The target, a NUDIX hydrolase from a Thermoprotei archaeon: MDREYLPSMSIEQAFLPNGRKVEVRVVRHPGAVAILPVFNDRRLILLRQYRPTINRWLVEIPAGTLKPGETPEDCARRELLEETGYEAEELTKLLEVYLAPGYSDELLHVFIAKGLRFKGASPRLDEVIETMTIELSEALEMVARNEIRDAKTIAALLYLASFQRQL

The starting design, a 74-residue minibinder: GRLVFRSPFPADKRLTEDDYDILAHEAVQFMRRSSGRRRDAREFVEKFQAAVEASGGRMTGAEAEAVANRLLNE

Co-folded model of the target and the binder:
């Protein structure tokens, strides 16, 4: 089992804006990316992914943790290829979010990937996670019915639908 | 055994560039589920793309399905 990028917990001293010192328990995280892959006709690629921490399959956009020295864009290209087998001509930052700032400093860099080309060379898909290609309207209906329960995926879909109407 | 892949597209639909990528992707997923083997999909994708280019990018769903099945059973 590969554990190279597991988050670590620490107990740290911090100063509040009023100058008071507090103890914080934090899961330190190297950072992560998520990728919303979009075809020219606005169909999306999503994954069904098993999450052992909750013992459930979730519908998610592709995502992964930064490796040491890796830029978010390089990570996004690598994770997209590894998880879906696609390369993208264009990656554009959609947003950045703190996923759970009450206990982790994880910052998630969310990209839109366009100009998708299927290459088939995915080193980790052989046992795996099914990809699905669906229309944005169908994905949004899944959000409305709580069939998509992954926070980063919901945020990316709703952000796209609300603020990026000219895709 | 002989593999029988079914395209996700209607038989008479003229496929777009995106449709070809989606069909190739679905064929690869089918191949991996059906063979029980870890297979390098690069050769399939390269040959499929070559067939698309040879057609001038003008295949229907039925034609692309036939190409994919031919390649899967080589």
């Amino acid at each position: 089992m590969d554990r190279e990028y597991l988050p670590s917990m620490s107990i740290e001293q911090a100063f509040l804006p009023n100058g008071r010192k507090v103890e914080v328990r934090v899961v330190r995280h190297p950072g992560a990316v998520a990728i919303l892959p979009v075809f020219n006709d606005r169909r999306l690629i999503l994954l069904r992914q098993y999450r052992p921490t909750i013992n459930r399959w979730l519908v998610e956009i592709p995502a992964g943790t930064l490796k040491p020295g890796e830029t978010p864009e390089d990570c996004a290209r690598r994770e997209l290829l590894e998880e879906t087998g696609y390369e993208a001509e264009e990656l554009t930052k959609l947003l950045e979010v703190y996923l759970a700032p009450g206990y982790s400093d994880e910052l998630l860099h969310v990209f839109i990937a366009k100009g998708l080309r299927f290459k088939g060379a995915s080193p980790r898909l052989d046992e795996v996670i099914e990809t699905m290609t669906i229309e944005l309207s169908e994905a949004l209906e899944m959000v409305a019915r709580n069939e998509i329960r992954d926070a980063k995926t919901i945020a990316a879909l709703l952000y796209l639908a609300s603020f990026q109407r000219q895709l | 055994g002989r593999l029988v892949f079914r395209s996700p597209f209607p038989a008479d639909k003229r496929l777009t560039e995106d449709d070809y990528d989606i069909l190739a992707h679905e064929a690869v997923q089918f191949m991996r589920r059906s063979s029980g083997r870890r297979r390098d999909a690069r050769e399939f994708v390269e040959k499929f793309q070559a067939a698309v280019e040879a057609s001038g990018g003008r295949m229907t769903g039925a034609e692309a399905e036939a190409v994919a099945n031919r390649l899967l059973n080589e």

Two binder helices lie against target strands carrying Phe39, Arg43, Tyr86, Phe118 and Thr131, and against the neighboring loops. All structures and outcomes here are computed predictions, not assay results.

## Variant 1: D18P

Problem: What does D18P do to binding?

Solution: It strengthens predicted binding and is carried forward. In the binder's first helix, Asp18 rests on target Phe39 and hydrogen-bonds to the Asn40 backbone, but sits near target Asp41. Proline keeps only the Phe39 contact, so relieving repulsion between negative charges probably outweighs the lost bond.

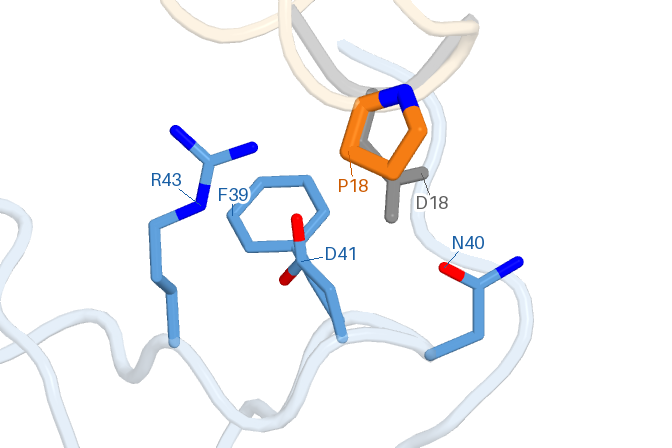
D18P, with the old side chain gray, the new one orange, and target residues including Phe39 and Asp41 blue. In every panel, a dashed line is a polar contact in that particular model; the text follows the consensus of the predictions, so the two can differ.

## Variant 2: D21N and H25N

Problem: Would D21N with H25N compromise the binder's hold?

Solution: Unlikely; the predicted hold tightens, and both first-helix mutations stay. Asn21 preserves hydrogen bonds to target Tyr86 and the Phe118 backbone and adds contact with Phe39. Asn25 loses histidine's bond to target Tyr86 but keeps the one to Thr131. A neutral residue 21 may suit these aromatic surroundings better, though neither mutation is tested alone.

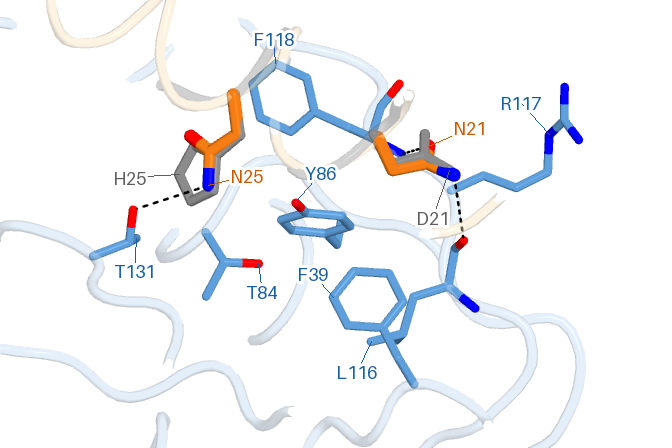
D21N and H25N among target Phe39, Tyr86, Phe118 and Thr131.

## Variant 3: D19Y and N25I

Problem: Do D19Y and N25I improve recognition of the target?

Solution: No, predicted recognition worsens sharply, and no reliable pose emerges. Tyrosine cannot reproduce Asp19's salt bridge to target Arg43, nor isoleucine Asn25's hydrogen bond to target Thr131. Either loss could be responsible.

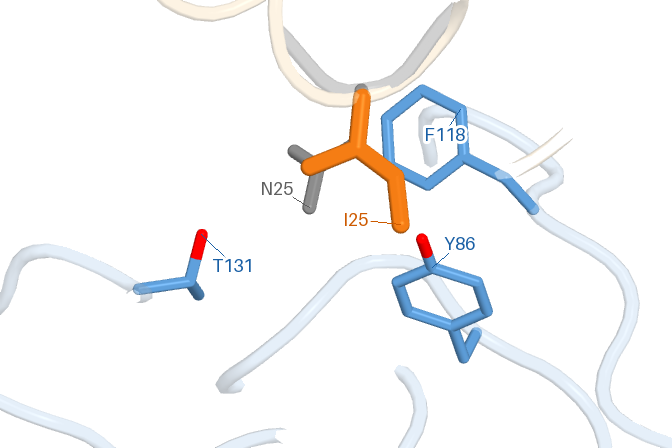
N25I laid onto the earlier pose, beside target Tyr86, Phe118 and Thr131.

## Variant 4: A24R and R32Y

Problem: Do A24R and R32Y make the binder bind better?

Solution: No, it is predicted to bind far worse. Arg24 retains alanine's contact with target Phe118, while position 32 goes from grazing target Ala121 and Pro123 to grazing Leu125. Elsewhere, binder Asn21 loses its packing against Phe118, and binder Gln29 its hydrogen bonds to target Thr131. The new side chains may shift the first helix.

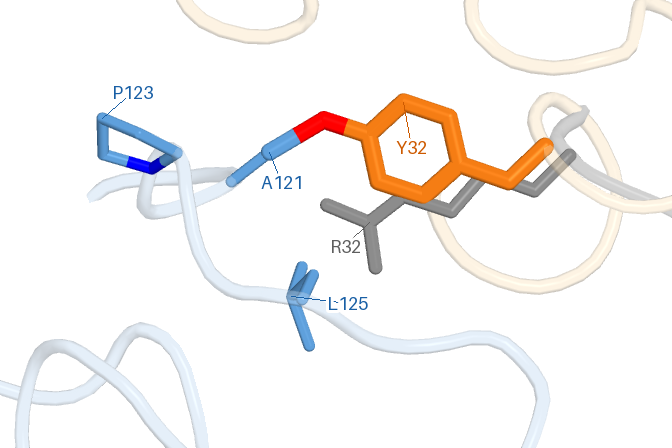
R32Y near target Ala121, Pro123 and Leu125.

## Variant 5: N21Y and V45D

Problem: What do N21Y and V45D do to binding?

Solution: They greatly weaken predicted binding, leaving the pose uncertain. Tyrosine may be too large for Asn21's place by target Tyr86 and Phe118. On the second helix, aspartate puts a charge where Val45 offers nonpolar contact to target Phe118 and Lys119.

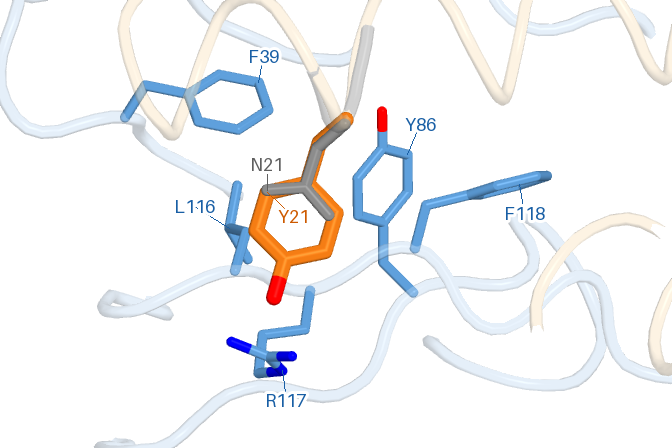
N21Y overlaid on the earlier pose, with target Phe39, Tyr86 and Phe118.

## Variant 6: F9I and A41V

Problem: Would F9I with A41V loosen the binder's hold?

Solution: Yes, the modelled hold is much weaker. The binder's loop residue Phe9 only brushes target Arg43, and isoleucine finds no lasting contact. Val41 meets target Gly120 as alanine does, but binder Val45 loses target Lys119. Extra bulk against the glycine may nudge the second helix, though F9I could also contribute.

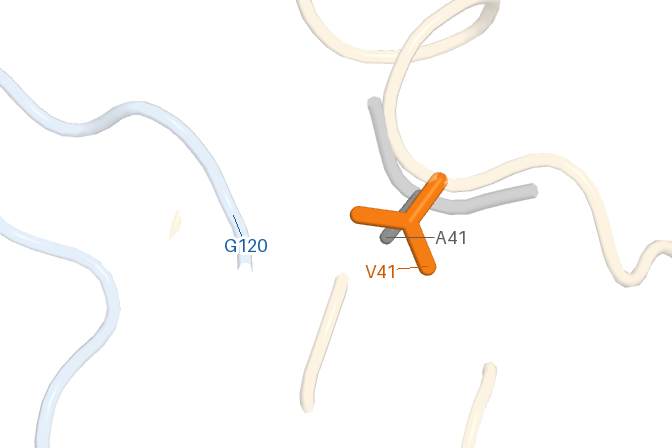
A41V against target Gly120.

## Variant 7: I22Q and Q29Y

Problem: Do I22Q and Q29Y confer better recognition?

Solution: No, computed recognition falls steeply, with no dependable pose. Binder Ile22 nestles against target Phe39, Arg43 and Thr133, while Gln29 hydrogen-bonds to both the backbone and side chain of target Thr131. Glutamine probably suits the first job poorly, and tyrosine the second.

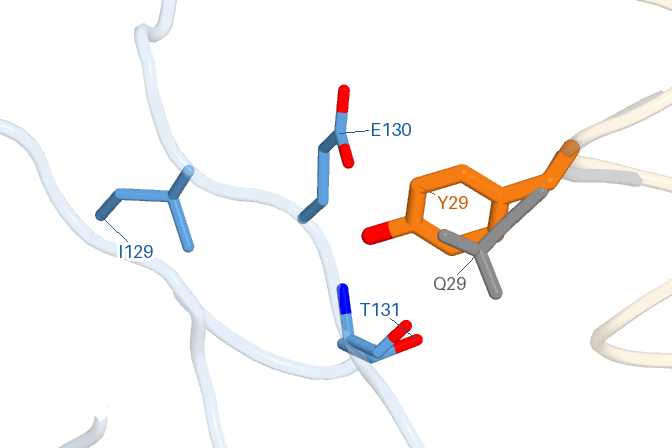
Q29Y placed on the earlier pose, beside target Ile129, Glu130 and Thr131.

## Variant 8: R32F

Problem: Does R32F make the binder bind better?

Solution: No, predicted binding stays about the same, so Arg32 remains. Phenylalanine settles against target Pro123, which arginine only skims. This contact apparently adds little.

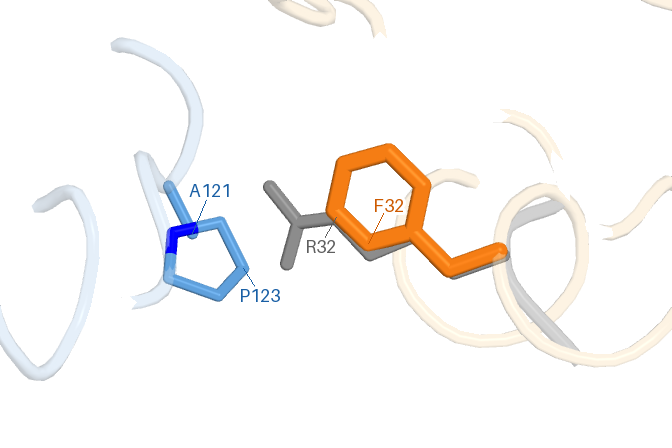
R32F beside target Ala121 and Pro123.

## Variant 9: N21L and Q29N

Problem: What do N21L and Q29N do to binding?

Solution: They weaken predicted binding. Leu21 keeps only the contact with target Phe39, and the shorter Asn29 hardly reaches target Thr131. Both positions lose their hydrogen bonds, and a new one from binder Asn25 to target Tyr86 seems insufficient compensation.

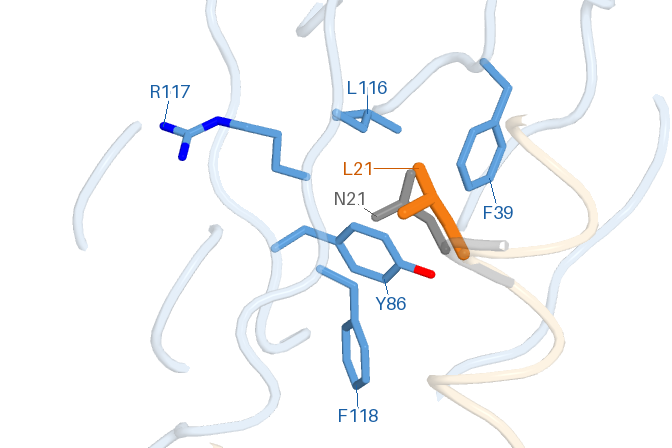
N21L among target Phe39, Tyr86, Arg117 and Phe118.

## Variant 10: R32I and V45L

Problem: Would R32I with V45L compromise the hold?

Solution: Yes, the predicted hold suffers badly. Position 32 stays marginal, and Leu45 retains valine's contacts with target Phe118 and Lys119. Binder Val28 gains target Ala121, but binder Ala24, Gln29 and Ala41 lose their respective contacts with target Phe118, the Thr131 backbone and Gly120. The larger leucine may wedge the helices out of position.

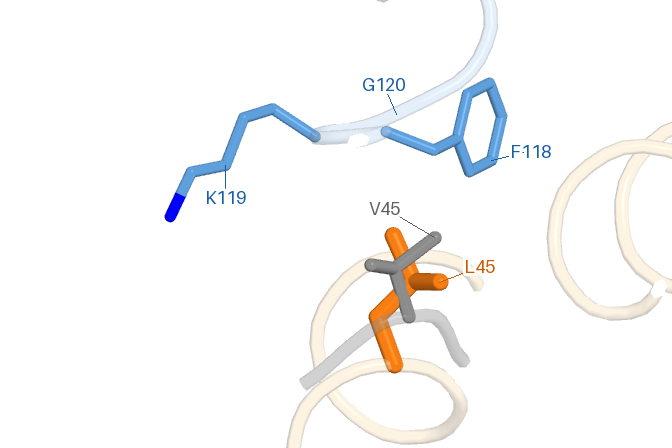
V45L against target Phe118, Lys119 and Gly120.

## Variant 11: V45A and Q49H

Problem: Do V45A and Q49H improve recognition?

Solution: Yes, predicted recognition improves, and both mutations join the best design so far. Ala45 still reaches target Phe118 and Lys119. Where Gln49 only grazes target Arg117, His49 lies against it and hydrogen-bonds to the Phe118 backbone, restoring a bond seen in the starting design. A smaller residue 45 may help the second helix settle, but the two effects cannot be separated.

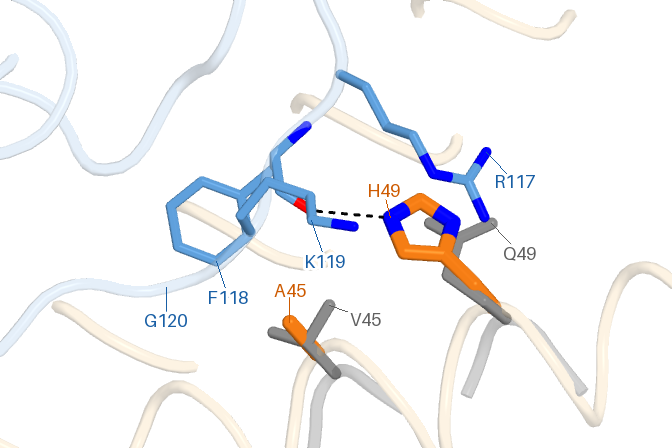
V45A and Q49H along target Arg117, Phe118 and Lys119.

## Variant 12: I22V and N25G

Problem: Do I22V and N25G make the binder bind better?

Solution: No, it is expected to bind far worse, and its placement becomes uncertain. Valine trims the side chain facing target Phe39, and glycine removes the one bonded to target Thr131. Glycine's flexibility may also destabilize the helix.

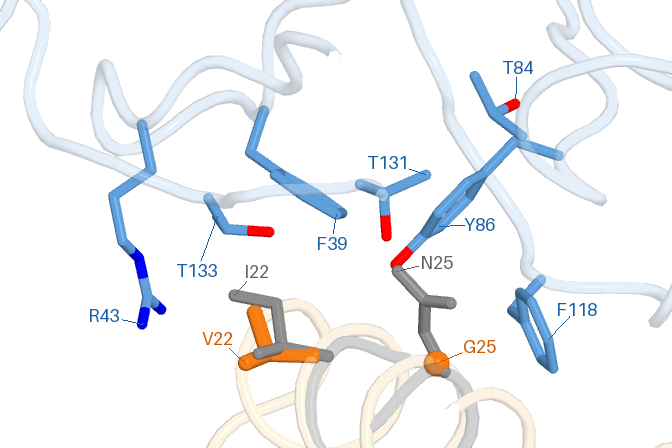
I22V and N25G laid onto the earlier pose, with target Phe39, Tyr86 and Thr131.

## Variant 13: N25R

Problem: What does N25R do to binding?

Solution: It weakens modelled binding. Arginine keeps asparagine's partners and reaches further, hydrogen-bonding to the backbone of target Thr84. However, binder Gln29 loses its bond to the target's Thr131 backbone, suggesting that the longer side chain gains contacts at a neighbor's expense.

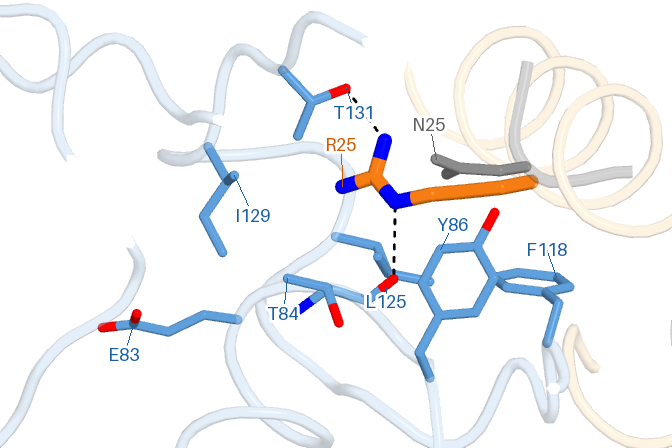
N25R among target Thr84, Tyr86, Phe118 and Thr131.

## Variant 14: N21Q and I22N

Problem: Would N21Q with I22N loosen the hold?

Solution: Yes, the computed hold is far weaker, with no trustworthy pose. Glutamine's extra length may misalign position 21's bond to the target's Phe118 backbone, while Asn22 brings a polar group to isoleucine's place against target Phe39.

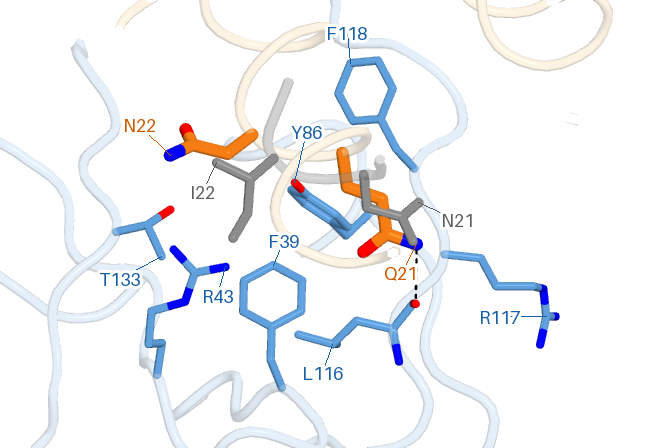
N21Q and I22N overlaid on the earlier pose, with target Phe39, Tyr86 and Phe118.

## Variant 15: I22W

Problem: Does I22W confer better recognition?

Solution: No, predicted recognition is much worse. Tryptophan keeps isoleucine's contacts with target Arg43 and Thr133 but loses Phe39. Shape therefore seems to matter here as well as hydrophobicity.

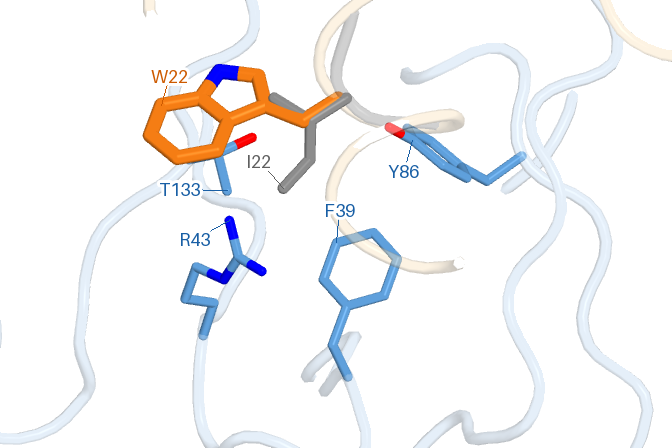
I22W beside target Phe39, Arg43 and Thr133.

## What this target wants

The best design overall is variant 11, carrying D18P, D21N, H25N, V45A and Q49H: GRLVFRSPFPADKRLTEPDYNILANEAVQFMRRSSGRRRDAREFAEKFHAAVEASGGRMTGAEAEAVANRLLNE

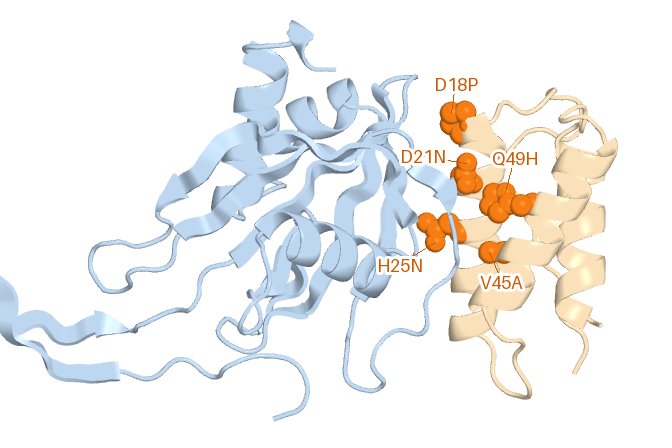
The final complex, with the target pale blue, the binder pale orange and side chains changed from the start as orange spheres.

This design has a confidently modelled interface and is predicted to bind far better than the start.

On the binder's first helix, the predictions favor compact, neutral hydrogen-bonding residues, Asn21 and Asn25, beside target Tyr86 and Phe118. They also favor Ile22 against target Phe39, Gln29 with the reach to bond to target Thr131, and proline over aspartate at position 18, near target Asp41. On the second helix, they favor small Ala41 and Ala45 along target residues 118 to 120, with His49 bonding to the Phe118 backbone. Binder position 32 appears peripheral.

The predictions argue against resizing Ile22 or making it polar, giving up the hydrogen bonds at binder positions 21, 25 and 29, and adding bulk at 24, 41 or 45. Most of these warnings come from paired mutations, so the blame on any single position remains an inference.